The binder covers a mixed surface on its target: a proline-rich loop, strands bearing a tyrosine and acidic side chains, and neighbouring loops and helices lined with alanine, glycine, serine and methionine. The target is an Activator of Hsp90 ATPase homologue 1/2-like C-terminal domain-containing protein from Pseudomonadota.

Target sequence: MEAPRMQQAVPDDSASEVLITRLLDAPRELVFRCWTEPEHAARWWLPPSFSATACEIDLRVGGRFYIGMRSPQGEDYPCEGVYEEILPPERLVYRGMDDDRHACGSGLPPRGRVTVLFGVQGGQTRLSIHARFSSPQARAAAMAMGFDSSWQGALAGFAIYLRQLV

The binder is a 76-residue minibinder that meets this surface mainly through its second and third helices.

Starting sequence: MREFPFDFDEVFRLNPGESPEELYRIALFAFQKMMFRLARELREDEGLDDDTIIRILADSFPEFRRQFAERVRRRQ

Backbone model:
Amino acid sequence: MEAPRMQQAVPDDSASEVLITRLLDAPRELVFRCWTEPEHAARWWLPPSFSATACEIDLRVGGRFYIGMRSPQGEDYPCEGVYEEILPPERLVYRGMDDDRHACGSGLPPRGRVTVLFGVQGGQTRLSIHARFSSPQARAAAMAMGFDSSWQGALAGFAIYLRQLV
Amino acid sequence: MREFPFDFDEVFRLNPGESPEELYRIALFAFQKMMFRLARELREDEGLDDDTIIRILADSFPEFRRQFAERVRRRQ
Repeated sequence: MEAPRMQQAVPDDSASEVLITRLLDAPRELVFRCWTEPEHAARWWLPPSFSATACEIDLRVGGRFYIGMRSPQGEDYPCEGVYEEILPPERLVYRGMDDDRHACGSGLPPRGRVTVLFGVQGGQTRLSIHARFSSPQARAAAMAMGFDSSWQGALAGFAIYLRQLV
Repeated sequence: MREFPFDFDEVFRLNPGESPEELYRIALFAFQKMMFRLARELREDEGLDDDTIIRILADSFPEFRRQFAERVRRRQ
């Protein structure tokens, strides 16, 4: 992680894709529940100082999720999307809404598509976030806004949350 | 001086007891909301194409990281 990121970057990363991988100290069934149950998602998706104003998950293909987050300063950060694939406990696919005015701050690009893979590695979960953007330009914009750093921060907080459960 | 439009001092002032990791997440959320708004304004109000907008914004995240690190050092 401290080493030059070029050595740790995905070698065959396409111009429209970003891959983020993290090893989590929890079985994938628990990790999957934390992504798909509102009471869990509302606890880890946002920084501790934020409050969850809503967390709604319609866990079915074509179903929508919505996570409302409010900063300590009172700013609202809506995050929502539509599920395209659900294969418990291995995989989720969702995409951002066509309306990009209130896209997830850091997490979900408008019209982007995210595949979450919950792999098994020993007693741990290898979580892979594979984001596919609508164009190389959309990827570049997301990276210029700190997309990777947002996911790294969220997943670091998630790792801490998971330890409290196991 | 304030070449970079993001107000780090407000984030740090309003969150005086938070760890650097938590301050970073708070600041990053606010930074991204600002950047999203700016990109939309450049597209809608000024009619700029995506390549131009990306070029205008390309250095914003590296500068955000640099200034955040400076604020953390000053606080300590």

Every structure here, like every gain, loss or tie, is computed rather than measured. Each variant is built on the template, meaning the best design so far, and compared with it. Residues belong to the binder unless marked as the target's.

L28, in helix 2, rests against target S149 and S150. Should L28Y go into the affinity-maturation round?

Prediction: No; it seems to undermine binding severely. No reliable bound structure emerges. A tyrosine ring may be too bulky for the space beside these serines.

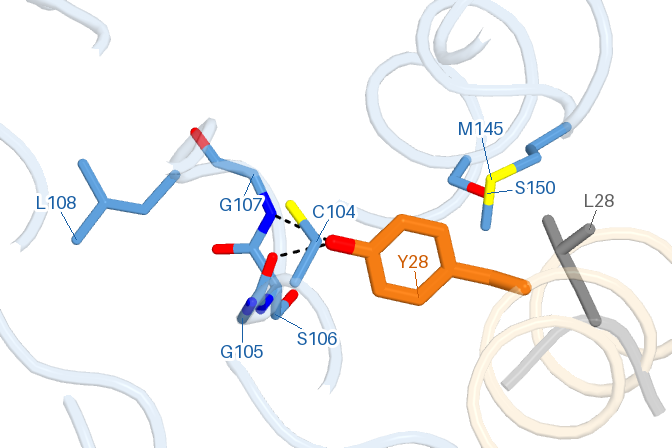
L28Y near target G105, M145 and S150, with the old side chain in gray, the new one in orange and target residues in blue. Here and below, any dashes link polar atoms that lie close in one sampled model; the text follows the consensus of the predictions, so the two can differ.

Loop residue N15 grazes target P72 and Q73, while F31 in helix 2 leans on target M145. Is binding preserved, improved or reduced following N15D and F31M?

Prediction: Greatly reduced. The binder cannot be placed with confidence. Either the added negative charge or the missing aromatic ring could be responsible.

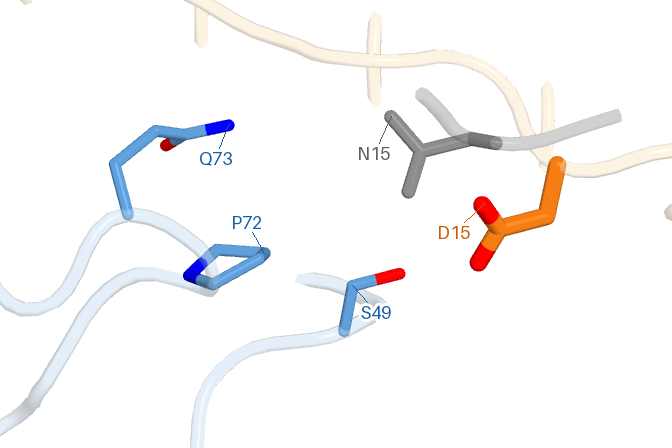
N15D with target S49, P72 and Q73.

In helix 2, Q32 touches target G105 and hydrogen-bonds to target S150 and the backbone of target M145. F36 lies against target A103 and M145. At a best estimate, does combining Q32M and F36Y strengthen, weaken or preserve binding?

Prediction: Weakens it sharply, by this estimate. The new contacts are uncertain, but methionine cannot reproduce the hydrogen bonds of glutamine's amide, which is one plausible cause.

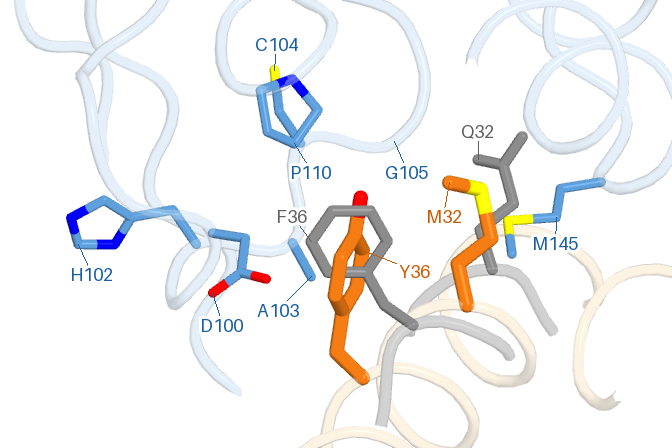
Q32M and F36Y among target A103, G105, P110 and M145.

L14 in helix 1 contacts target Q73, and R25 in helix 2 lies on target P47. Suppose L14A and R25Q were present. Would this become a poorer binder?

Prediction: Yes, a much poorer one, with no dependable position on the target. Both side chains shorten and a positive charge disappears, so the cause cannot be singled out.

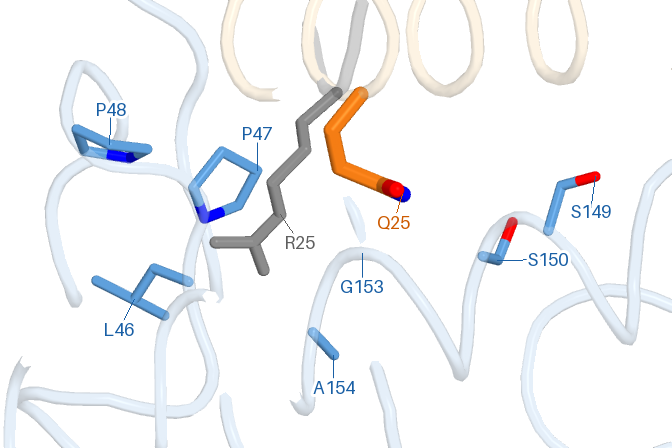
R25Q beside target P47, G153 and A154.

F61, in helix 3, sits over target G146 and S149. Hypothetically, would F61L make binding worse or better?

Prediction: Far worse. The modelled complex is too uncertain to read. Glycine leaves the target's backbone exposed, and a flat ring may cover it better than branched leucine does.

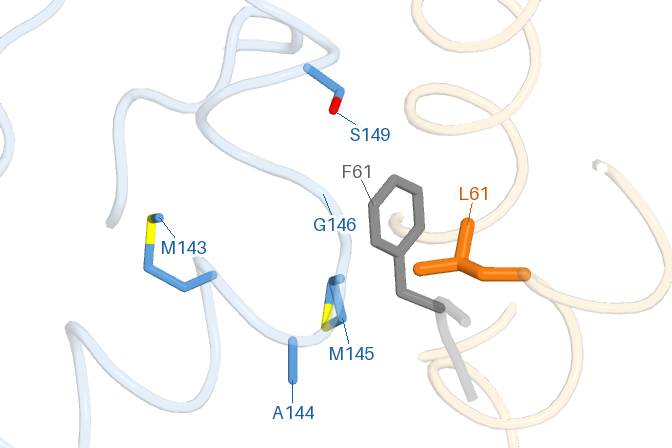
F61L next to target M145, G146 and S149.

Along helix 2, E22 brushes target P48 and I26 meets target F50. Quick question: do E22D and I26M together improve binding?

Prediction: No, the variant binds much worse. Without a convincing bound arrangement, no contacts explain why such conservative mutations cost so much. The starting design remains the template.

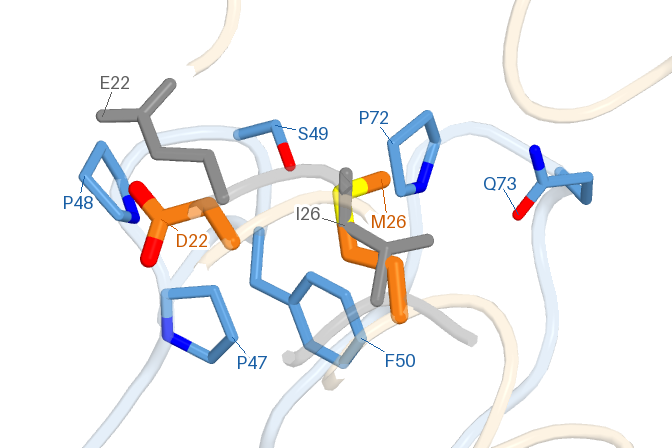
E22D and I26M, laid onto the earlier design's pose, near target P48 and F50.

Of the loop residues R2 and E18, the first has no lasting contact with the target and the second just reaches target S49. Should R2Y and E18R go into the affinity-maturation round?

Prediction: Yes; the pair seems to boost binding. R18 lies against target P48 and hydrogen-bonds to target S49. Elsewhere, N15 gains a hydrogen bond to the same serine and E10 meets target Q73. Arginine suits this loop, offering a long stem to the proline and a hydrogen-bonding tip to the serine. Y2 makes no steady contact, so E18R is the likelier contributor, though neither is tested alone. Both enter the template.

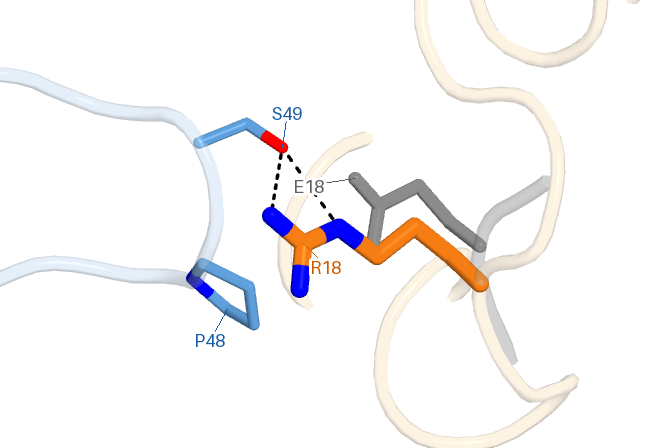
E18R with target P48 and S49.

In this template, R25 hydrogen-bonds to the backbone of target W45 and L46 and touches target P47, G153 and A154. F61 still covers target G146 and S149. Is binding preserved, improved or reduced following R25D and F61Y?

Prediction: Heavily reduced, and no trustworthy complex results. Aspartate has neither arginine's reach nor its ability to donate hydrogen bonds to backbone carbonyls. The hydroxyl added at position 61 may also fit poorly.

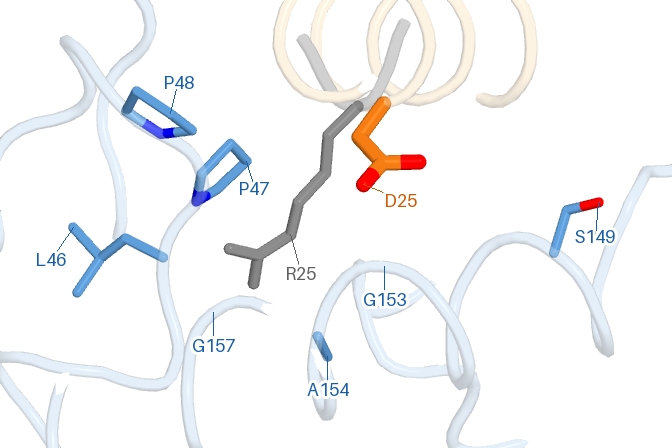
R25D, laid onto the earlier design's pose, near target L46, P47, G153 and A154.

A30, in helix 2, makes only glancing contact with target Y77. Would you estimate that A30I strengthens, weakens or preserves binding?

Prediction: Preserves it. I30 reaches target F50, but I26 loses its own contact with that ring, and other contacts come and go. The larger side chain seems to redistribute packing without net benefit, and the template keeps alanine.

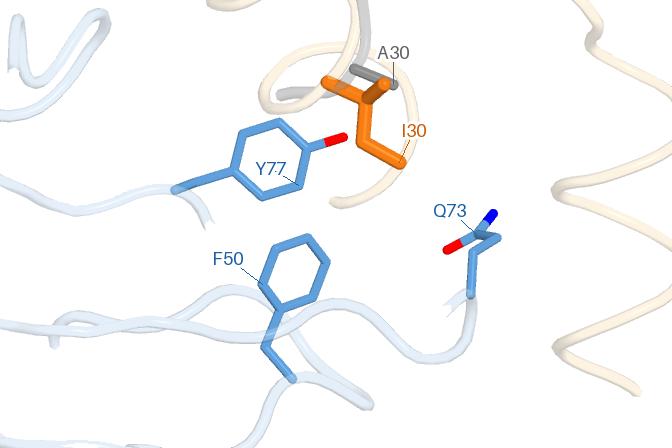
A30I beside target F50, Q73 and Y77.

F36 now nestles against target H102, A103 and M145. Suppose F36Y alone were present. Would this become a poorer binder?

Prediction: No, about as good as before. Y36 retains target A103 and M145 but leaves the histidine, while Q32 picks up target G105. This tolerance points to Q32M as the trouble in the earlier pair, although the template has since changed. F36Y is not adopted.

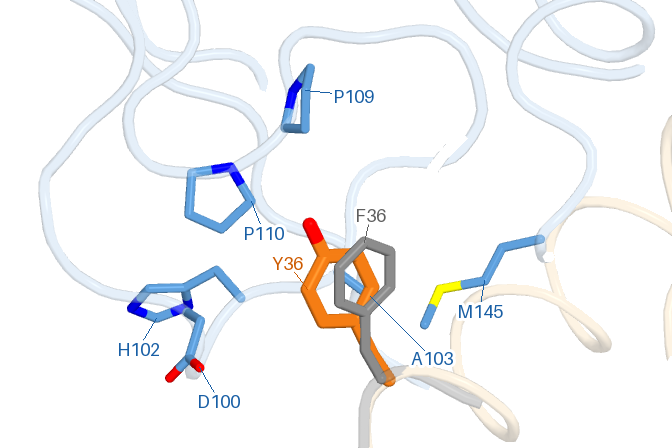
F36Y near target H102, A103 and M145.

The ring of F61 lies across target G146 and S149. Hypothetically, would F61M make binding worse or better?

Prediction: Worse. M61 shifts to target A144 and M145. Y24 and L28 both lose contact with target S149, and Q32 loses its hydrogen bond to the backbone of target G146. Methionine's flexible chain may seat this region less well than a rigid ring.

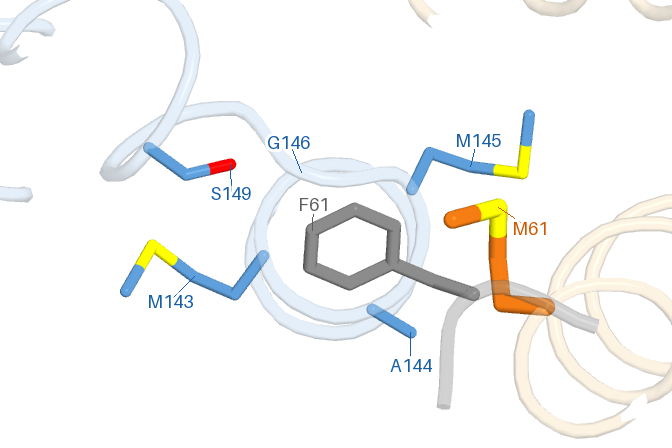
F61M with target A144, M145, G146 and S149.

R25 bonds to the backbone of target W45 and L46, and F61 contacts target G146 and S149. Quick question: do R25F and F61Q together improve binding?

Prediction: No, binding falls steeply. F25 touches target P47, P48, S150, G153 and A154 but cannot make arginine's hydrogen bonds. Q61 moves to target A144 and M145, bonding to the alanine's backbone. These contacts apparently fail to replace those lost, though each mutation's share is unknown.

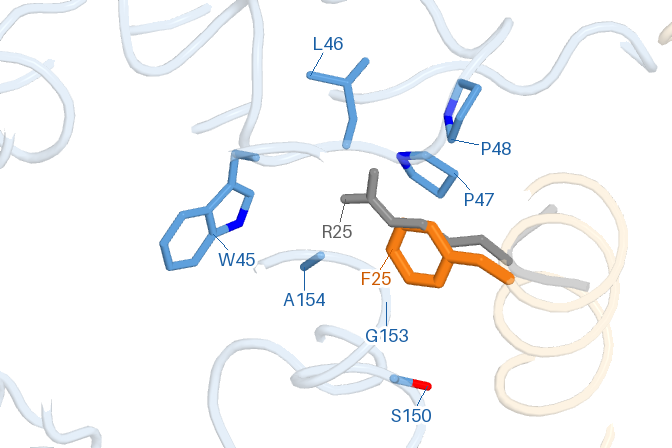
R25F among target W45, L46, P47, G153 and A154.

P62, in helix 3, has no persistent contact with the target. Should P62A go into the affinity-maturation round?

Prediction: Yes; it seems to strengthen binding. A62 has no steady contact either, but D50 now meets target Q137, L57 meets target A141 and F36 meets target P110, while Y24 loses its hydrogen bond to target S149. Proline interrupts a helix's backbone hydrogen bonds, so alanine may let helix 3 settle more evenly on the target. P62A joins the template.

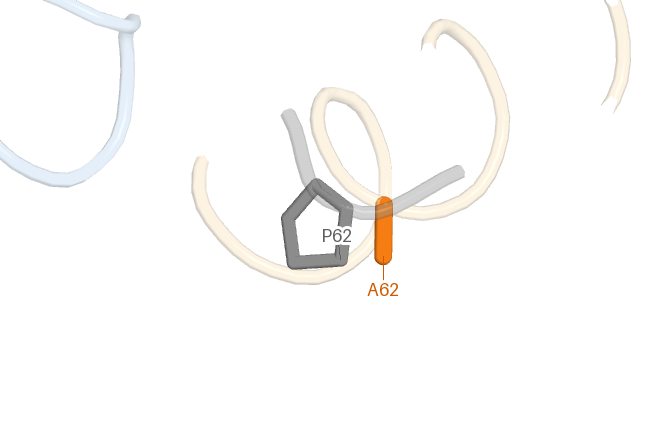
P62A, with no target residue close enough to be drawn.

With A62 in place, F36 rests on target A103 and P110. Is binding preserved, improved or reduced following F36Y in this setting?

Prediction: Preserved. Y36 keeps both partners and adds target M145. Either ring seems adequate for this nonpolar patch, and the template retains phenylalanine.

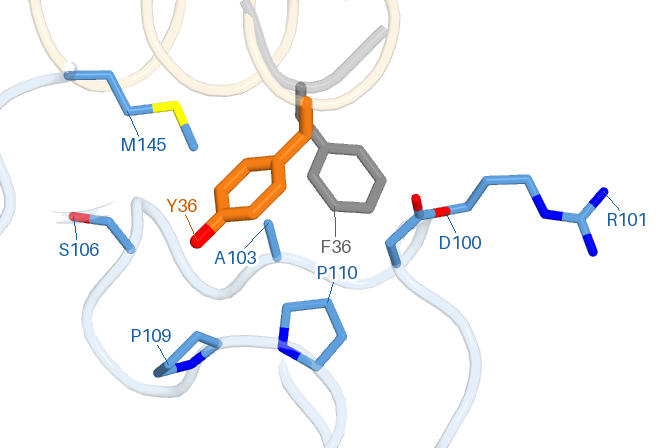
F36Y beside target A103, P110 and M145.

I26, in helix 2, touches target P48 and F50. What is your best estimate: does I26V strengthen, weaken or preserve binding?

Prediction: Preserves it, by this estimate. V26 contacts target P47 and F50, though hydrogen bonds from R18 to target S49 and from R25 to target L46 drop away. The smaller branched side chain apparently covers enough of the patch, but it is not carried forward.

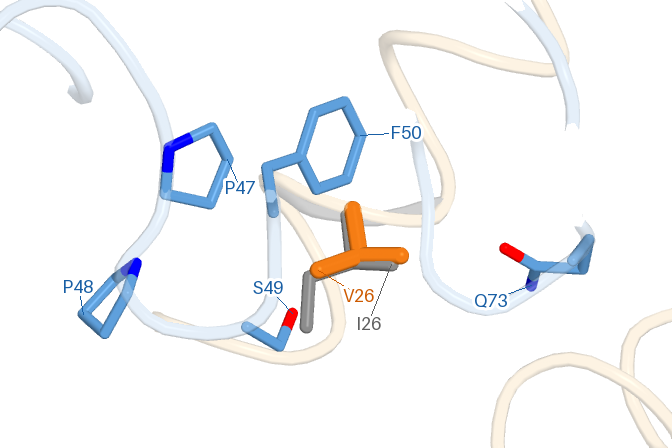
I26V with target P47, P48 and F50.

I56, in helix 3, does not consistently touch the target. Suppose I56V were present. Would this become a poorer binder?

Prediction: No, about as good as before. V56 likewise stays off the interface, and K33 gains a contact with target A103. Losing a little bulk here probably disturbs the fold only modestly. The template is unchanged.

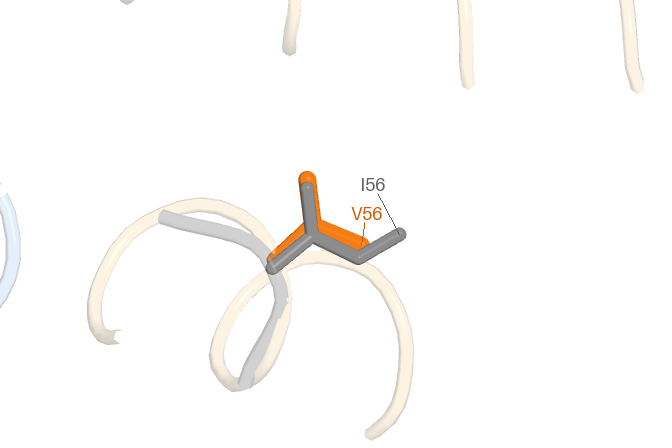
I56V, with no target residue near enough to show.

Q32, in helix 2, hydrogen-bonds to target S150 and to the backbone of target M145 and G146. Hypothetically, would Q32S make binding worse or better?

Prediction: Much worse. S32 keeps only the bond to target M145, while F29 loses target G105 and F61 loses target M145. Serine is polar but probably too short to bridge glutamine's partners. Taken with the variant containing Q32M, this suggests that both reach and hydrogen bonding matter.

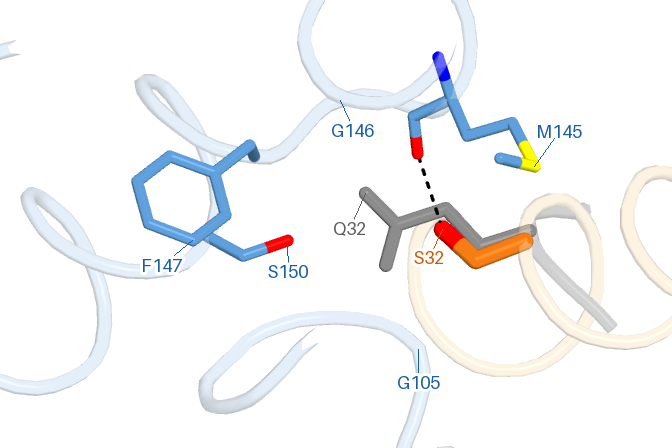
Q32S near target G105, M145, G146 and S150.

The best design overall carries R2Y, E18R and P62A. It is predicted to bind far better than the start, and its interface is modelled with confidence.

Final sequence: MYEFPFDFDEVFRLNPGRSPEELYRIALFAFQKMMFRLARELREDEGLDDDTIIRILADSFAEFRRQFAERVRRRQ

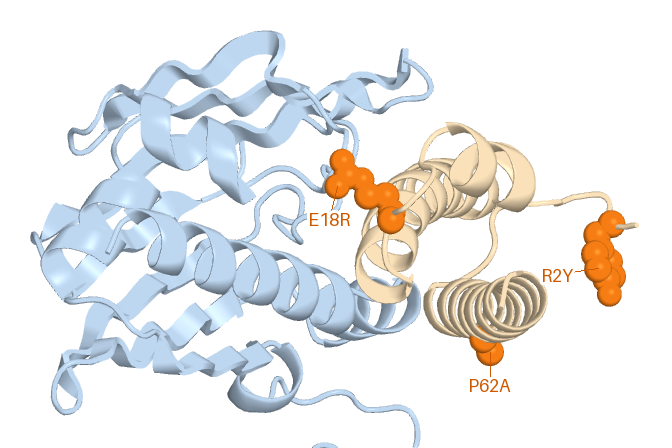
The final complex, with the target in pale blue, the binder in pale orange and the side chains changed by R2Y, E18R and P62A as orange spheres.

The predictions favor a binder whose second helix combines hydrogen bonding with close nonpolar packing. Glutamine at 32 bridges target M145, G146 and S150. Arginine at 25 reaches the backbone of target W45 and L46, and every variant replacing it fares badly, though each carries a second mutation. Leucine suits position 28, where tyrosine is costly. F29, against target P47, F50, M69 and Y77, and K33, in a salt bridge with target E75, look central but are never varied. There is more freedom at 26 (isoleucine or valine), 30 (alanine or isoleucine) and 36 (phenylalanine or tyrosine).

Around that helix, the predictions favor phenylalanine at 61 over target G146, helix-friendly alanine at 62, and arginine at 18 beside target P48 and S49, the last tested only alongside R2Y. They argue against proline at 62, against exchanging the ring at 61 for an aliphatic chain, and against shortening the side chains at 25 and 32 or removing their hydrogen-bonding tips.